Nanobody variants against a NADAR domain protein

The target is a NADAR domain-containing protein from Alphaproteobacteria. The site considered here is made of helices and loops, with a small contribution from a strand.

Target sequence: MAVSTIITEADLPLAASFEGFHPFIKGVFSQWHPTPFAIDGLSFHTAEQWMMFAKARLFADDQQADLILATPDPATQKRLGQRVQNFDQATWDASKINIVYAGNRAKFEQNEGAYRQLKSTSGLMLVEANPRDWIWGAGLAIDDPCLSQPQEWRGVNLLGRILTKVRSDLS

Starting nanobody sequence: EVQLVESGGGLVQPGGSLTLSCAASGFISNIDYEAWYRQAPGKKRELVAYINFLGKKNYMKSVKGRFTISRDNAKNSVYLQMNSLRAEDTAVYYCAALGGISFRDYWGQGTLVTVSS

In silico complex, binder last:
Amino acid sequence: MAVSTIITEADLPLAASFEGFHPFIKGVFSQWHPTPFAIDGLSFHTAEQWMMFAKARLFADDQQADLILATPDPATQKRLGQRVQNFDQATWDASKINIVYAGNRAKFEQNEGAYRQLKSTSGLMLVEANPRDWIWGAGLAIDDPCLSQPQEWRGVNLLGRILTKVRSDLS
Amino acid sequence: EVQLVESGGGLVQPGGSLTLSCAASGFISNIDYEAWYRQAPGKKRELVAYINFLGKKNYMKSVKGRFTISRDNAKNSVYLQMNSLRAEDTAVYYCAALGGISFRDYWGQGTLVTVSS
């Protein structure tokens, strides 16, 4: 059929390449922050809405995709995404980085205030401070001094690394 | 302009078998899955089966165990083997290659399958 140019974990910056880090838990770097953007003629209120919509599309769940588009509330968007039918972990893991990258690229490209905040972190790796999220975040609370010590992170910080790549690609 | 072309539809008796084929006329990039959909007169189009980019297959409940989706990347083709056909399987069957983020979806023209005595 075709050759894909999907962004994968191998395309993301590594913590070892950075001497400084920018932790966050809220604001423009959060998936839940209201920051409107458009992809393919559809409007999204948050990066979470995009992520859950793209998940529903990935598993051919048109009904959940429509429900996710209809709600501006990120907590509801997440709950609807958890109900996507025919979920397969391997399929999601192979696609999730590309999905989250595309949403955040559009979000920061289309919102000048958010883009200025992203640029202000130049030279630093962004780090999502979330003690309960070991996939997207570092697995540490915002006040933990180990956020600047990547050998102590409990999570792989996919979101922070994705945002760091978005910053570089938009520069 | 890449086209998807279905073939293999027709009239068949209940309990019979058909193989639907879908060939792409050129290369298509950035596809999440290839699928067969069907639409009976007066009904909404429904997903019958899909095969994703990792080769994982899924089927609607009413066809599981009777239908098999497969892909031959060397021939740019996707197939639907339909066994133990029932009157309720009568529909126009559509092949689709559904793209990922910011990528194009492709649809065939449809092929009619009629299951009747």

All structures and outcomes here are computed predictions, and none has been measured. Numbering is sequential along each chain and follows no antibody scheme. Residues belong to the nanobody unless marked as the target's. Each variant is built on and compared with the baseline, the best design so far. The first baseline is the starting nanobody, which the model cannot place on the target with confidence.

1. Judge the K56H/A97V variant: does binding to the target drop? Prediction: Yes, it drops. CDR2 loses a long, positive side chain, and the base of CDR3 gains bulk. Neither design has a reliable pose, so contacts cannot explain the result. The baseline stays.

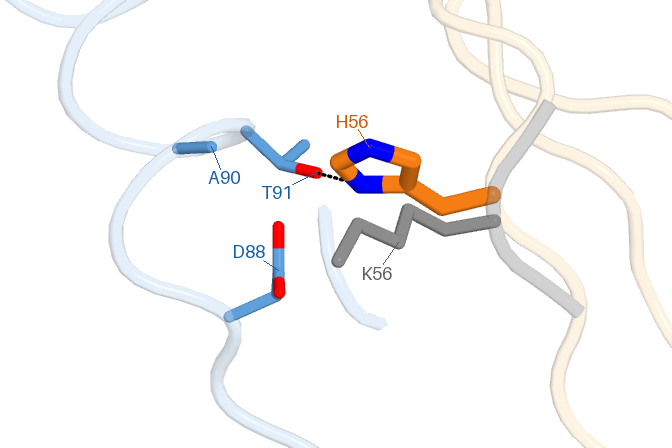
K56H with target D88, A90 and T91, showing the old side chain in gray, the new one in orange and target residues in blue. Only one of the repeated predictions is pictured each time, with dashes for its possible hydrogen bonds; the discussion ignores those that don't recur across predictions.

2. Is the F53W/I101V variant an improvement on the baseline? Prediction: No, a step backward. A CDR2 ring grows while a hydrophobic CDR3 side chain shrinks. The pose remains uncertain, leaving the cause open, and neither mutation is kept.

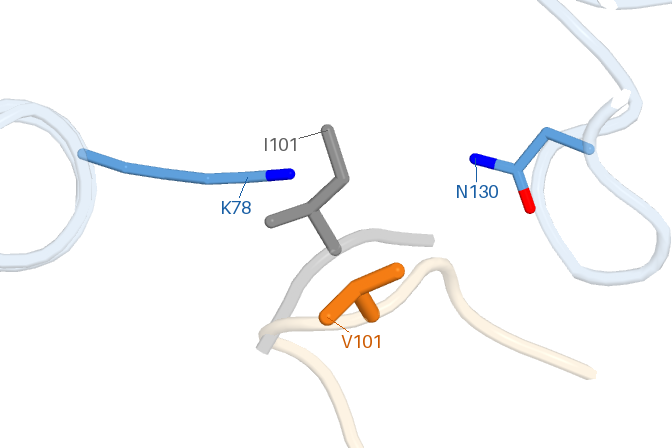
I101V with target K78 and N130, the old binder laid onto the new pose.

3. What is the expected affinity change for the E34L/L54D variant? Prediction: A decrease. CDR1 gives up a negative charge, and CDR2 gains one in place of a leucine. Again there are no dependable contacts to interpret, and the starting design remains the baseline.

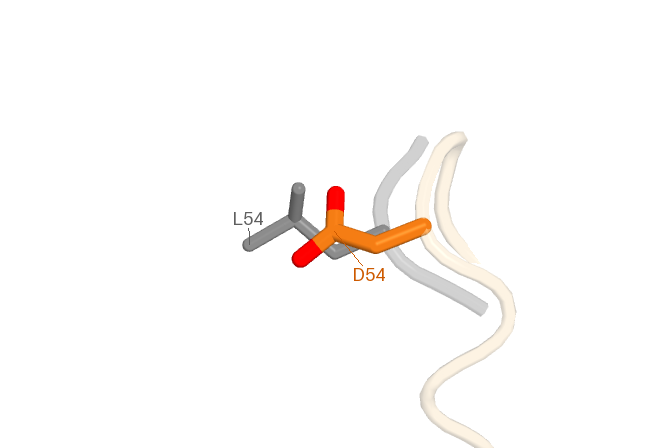
L54D, the old binder laid onto the new pose, with no target residue close enough to draw.

4. Judge the N58V/G99R variant: does binding drop? Prediction: No, it climbs. A confident pose appears, with V58 in CDR2 against target N86 and R99 in CDR3 making a backbone hydrogen bond to target R57. Valine may pack better, and replacing glycine may steady the loop, but their effects cannot be separated. Both mutations enter the baseline.

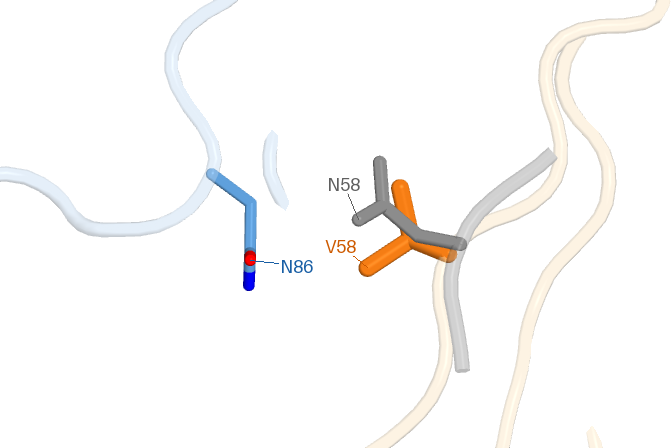
N58V with target N86.

5. Does the F27W/Y50W variant improve on the baseline? Prediction: No, a large step backward. F27 in CDR1 rests on target M1, and Y50 in CDR2 on target F59 and A60. With two tryptophans the pose becomes uncertain, perhaps because at least one larger ring lacks room. Neither is kept.

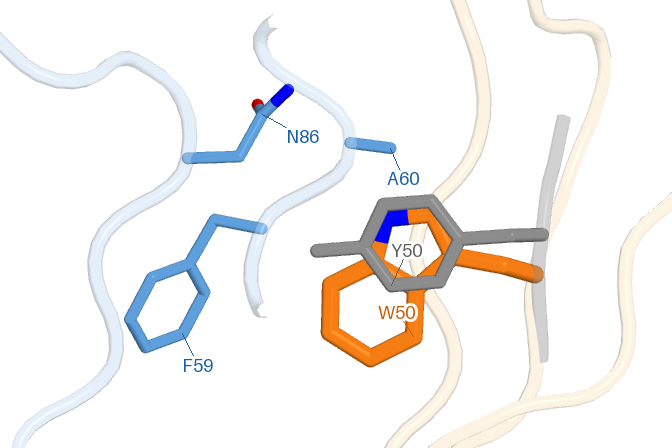
Y50W with target F59, A60 and N86.

6. What affinity change is expected for I31N/R99W/S102N? Prediction: A decrease. In the baseline, I31 in CDR1 has no lasting contact, while in CDR3, R99 makes its backbone bond to target R57 and S102 grazes target D40. The variant cannot be placed reliably, and no single mutation can be blamed. The baseline stands.

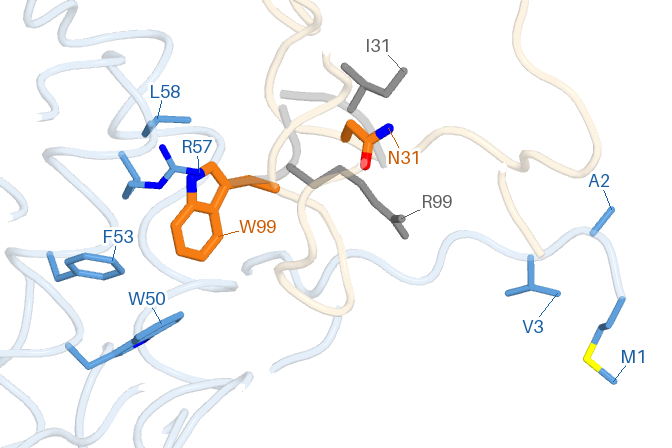
R99W and I31N with target residues including M1, W50, R57 and L58.

7. Judge the I28W/G100K variant: does binding drop? Prediction: No, it climbs. Position 28 in CDR1 loses its faint contact with target M1. In CDR3, G100 only brushes target A54 and R57, whereas K100 lies against target I6, plausibly using lysine's long hydrocarbon stem. The pose also shifts: N30 meets target I6, L98 meets target R57, and Y37 hydrogen-bonds to target D62. The backbone bonds from R99 to target R57 and F103 to target D40 disappear. Both mutations carry forward.

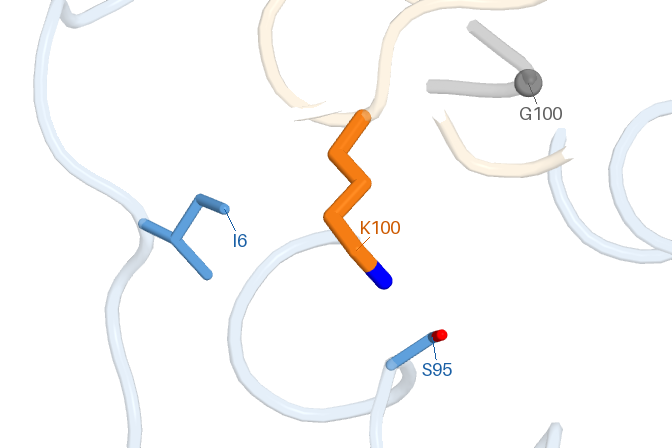
G100K with target I6 and S95, the old binder laid onto the new pose.

8. Is W28I/L98I an improvement on the baseline? Prediction: No, a large setback. I28 grazes target A2, where W28 has no steady partner. In CDR3, leucine's packing against target R57 dwindles to a light touch, possibly because isoleucine branches nearer the backbone. The pose moves, separating Y37 from target D62, I101 from target I6 and F103 from target A54. The pair is set aside.

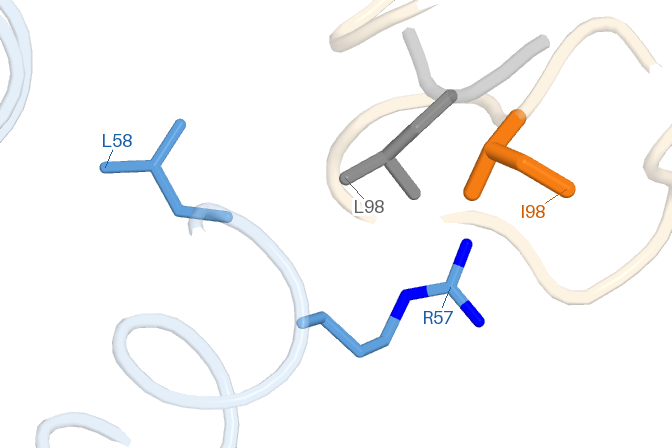
L98I with target R57 and L58.

9. What is the expected affinity change for E34I/K100L/D105L? Prediction: A large decrease. E34 in CDR1 has no steady contact, but in CDR3, K100 meets target I6 and D105 forms a salt bridge with target R57. Leucine cannot make that bridge, which may help explain why the variant has no reliable pose. The baseline stays.

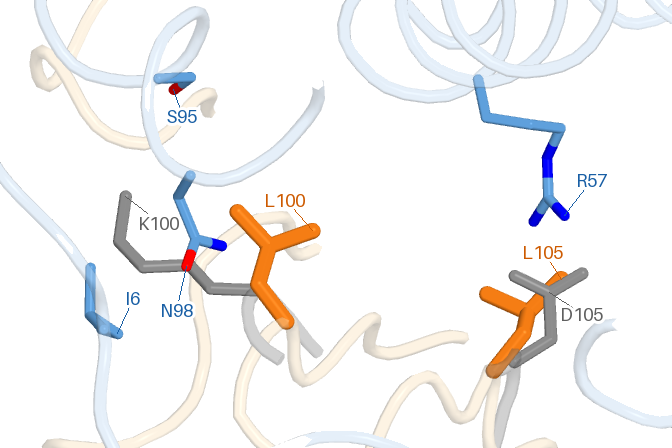
K100L and D105L laid onto the earlier pose, with target I6, R57, S95 and N98.

10. Judge the S102F/F103L/R104E variant: does binding drop? Prediction: Yes, it drops sharply. In this CDR3 stretch, F103 nestles against target W50, A54 and I99, while S102 and R104 skim target D40. The variant's pose is uncertain. Leucine may fill the hydrophobic patch poorly, or glutamate may repel target D40. None of the mutations is kept.

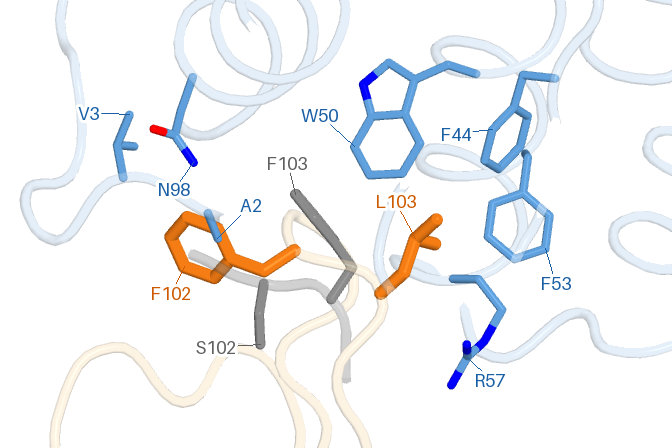
F103L and S102F laid onto the earlier pose, with target residues including F44, W50 and R57.

11. Does Y33I/K100P/D105A improve on the baseline? Prediction: No, it falls far behind. Y33 in CDR1 hydrogen-bonds to the backbone of target R57 and covers target L58 and A60. The variant removes this ring, the lysine against target I6 and the charge paired with target R57. Any of these losses could account for its unsettled pose, and the baseline stands.

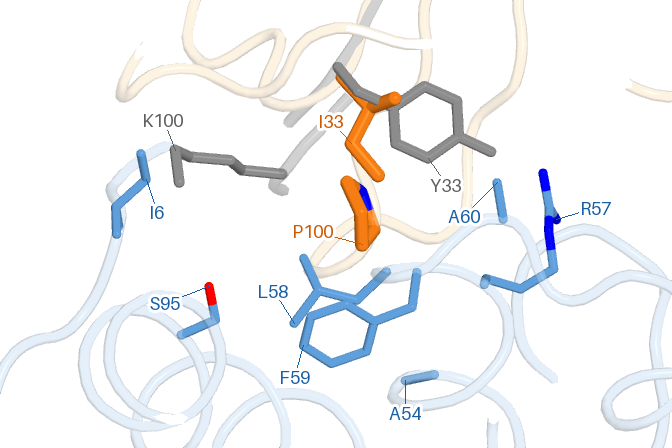
Y33I and K100P laid onto the earlier pose, with target residues including I6, R57, L58 and A60.

12. What affinity change is expected for L54Y? Prediction: A large decrease. L54 in CDR2 fits against target A90 and T91, two small helix residues. This mutation alone costs the model its confidence in the pose, suggesting that a long, rigid ring suits the spot poorly. Leucine stays.

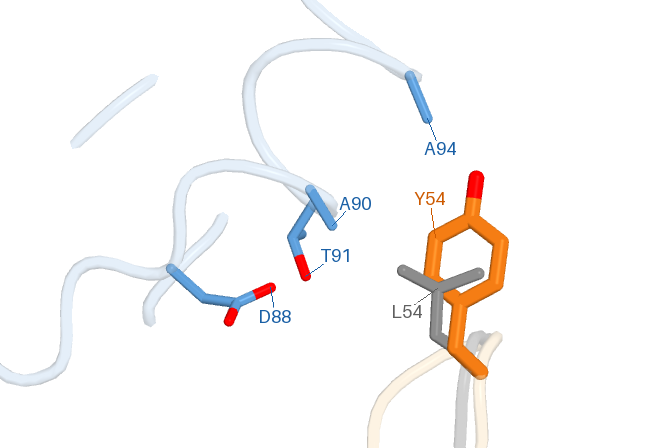
L54Y laid onto the earlier pose, with target D88, A90, T91 and A94.

13. Judge the L54H/S102D variant: does binding drop? Prediction: Yes, steeply. A polar ring replaces the leucine against target A90 and T91, and an acid replaces the serine beside target D40. No dependable pose remains. Poorer packing and charge repulsion are both plausible causes, and both mutations are dropped.

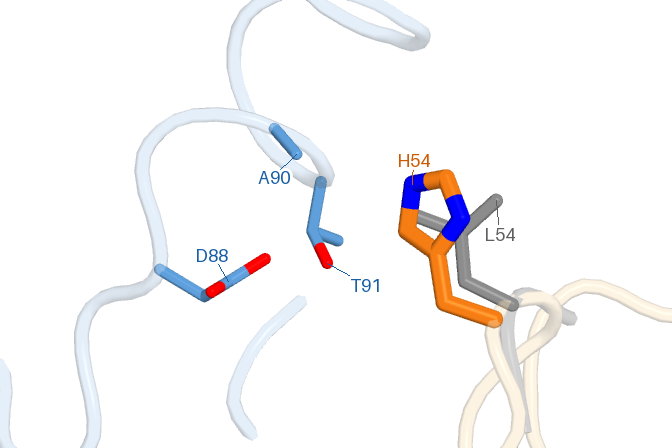
L54H laid onto the earlier pose, with target D88, A90 and T91.

14. Is Y33F/S102R/F103M an improvement on the baseline? Prediction: Yes, an improvement. F33 loses tyrosine's hydrogen bond but still covers target L58 and A60. Where serine only skims target D40, R102 packs against target I39 and D40 and forms a salt bridge with the latter. Flexible M103 retains target W50 and A54 while trading target I99 for R57 and L58. The new charge pair is a plausible contributor, though it is not tested alone. All three mutations join the baseline.

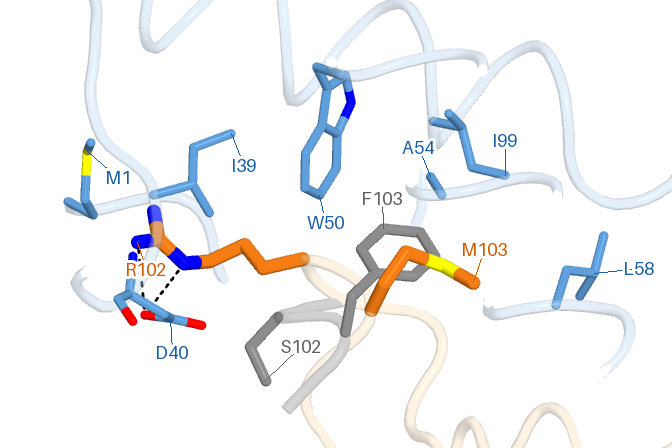
F103M and S102R with target residues including I39, D40, W50, A54 and L58.

15. What is the expected affinity change for F53H/V58L/L98H? Prediction: A decrease. F53 in CDR2 lies on target T91 and A94, but the more polar H53 finds no steady partner, a possible cause. L58 and H98 preserve the contacts with target N86 and R57, respectively. Y50 gains a hydrogen bond to the backbone of target L58, and M103 a backbone bond to target D40. However, Y37 loses target D62, R102 loses target I39 and M103 loses target A54. The baseline stays.

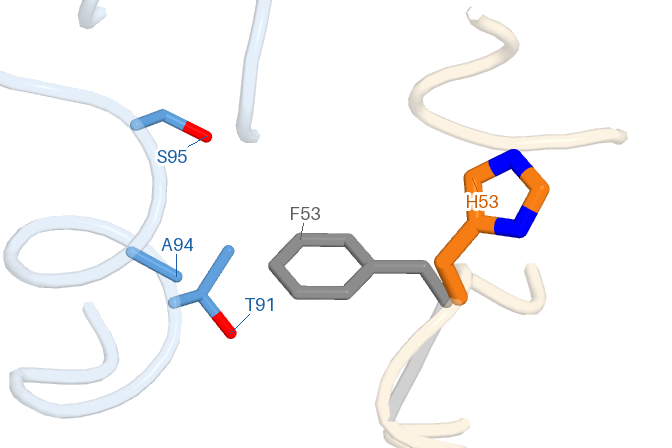
F53H with target T91, A94 and S95.

16. Judge the W28I variant: does binding drop? Prediction: No, it climbs. Neither side chain holds a steady target contact, so direct interactions do not explain the gain. Elsewhere, I101 leaves target S4 and meets target W50, while Y37 loses target D62 and L98 loses target R57. The result hints that L98I drives the setback in variant 8, although the baseline there differs. The return to isoleucine is kept.

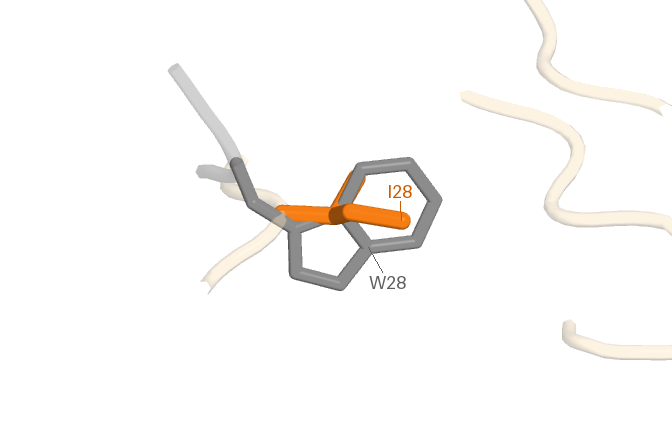
W28I, with no target residue close enough to draw.

17. Does F53M/I101T improve on the baseline? Prediction: No, a large step backward. The variant removes the CDR2 ring against target T91 and A94, and makes the CDR3 side chain against target W50 and R57 smaller and more polar. Its pose is unreliable, perhaps through weaker hydrophobic packing at either place. Neither mutation is kept.

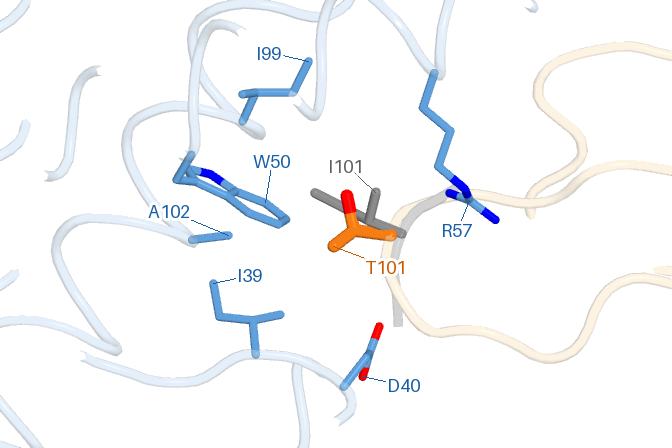
I101T laid onto the earlier pose, with target residues including I39, W50, R57 and I99.

18. What affinity change is expected for F33I/I101L/D105A? Prediction: A large decrease. The ring over target L58 and A60 goes, the side chain against target W50 and R57 changes shape, and the salt bridge to target R57 becomes impossible. The model cannot place this variant confidently. Every variant lacking D105 fares far worse, though each carries other mutations too. The baseline stands.

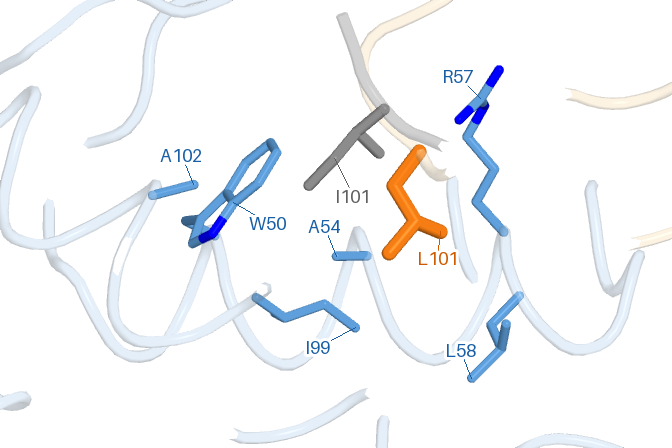
I101L laid onto the earlier pose, with target residues including W50, A54, R57 and L58.

The best design overall is variant 16, which has a confident modelled interface and is predicted to bind far better than the start. It differs from the start by Y33F, N58V, G99R, G100K, S102R and F103M.

Final sequence: EVQLVESGGGLVQPGGSLTLSCAASGFISNIDFEAWYRQAPGKKRELVAYINFLGKKVYMKSVKGRFTISRDNAKNSVYLQMNSLRAEDTAVYYCAALRKIRMRDYWGQGTLVTVSS

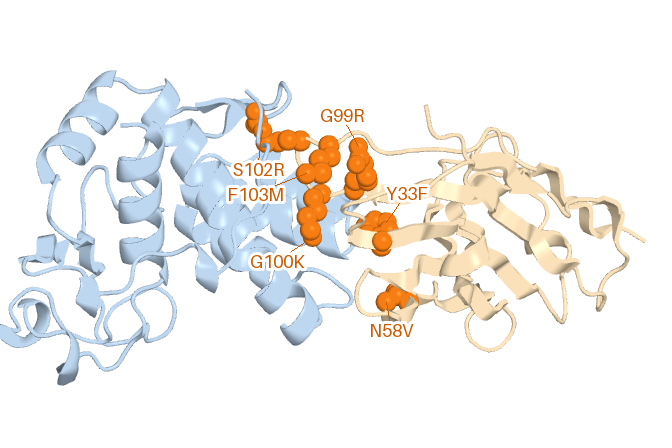
The final complex, with the target in pale blue, the nanobody in pale orange and side chains that differ from the start as orange spheres.

For this target, the predictions favor hydrophobic packing supported by complementary charges. In CDR3, they favor isoleucine at 101 against target W50 and R57, lysine at 100 against target I6, and an acid at 105 to pair with target R57. Arginine at 102 and methionine at 103 are favored as part of a set with F33. In the final model, R102 lies against target I39 and holds target D40 through a backbone hydrogen bond.

Across target L58, F59 and A60, the predictions favor aromatic rings at 33 and 50, flanked by D32 and framework L47. Along target A90, T91 and A94, they favor phenylalanine at 53 and leucine at 54. Nearby, N52 hydrogen-bonds to target T91, K56 forms a salt bridge with target D88, and compact V58 meets target N86.

The clearest thing to avoid is tyrosine at 54, which is tested alone. Less certainly, because the mutations come in groups, the predictions disfavor removing the acid at 105, placing acids near target D40, enlarging Y50, losing the ring at 33, and replacing F53, L54, L98 or I101.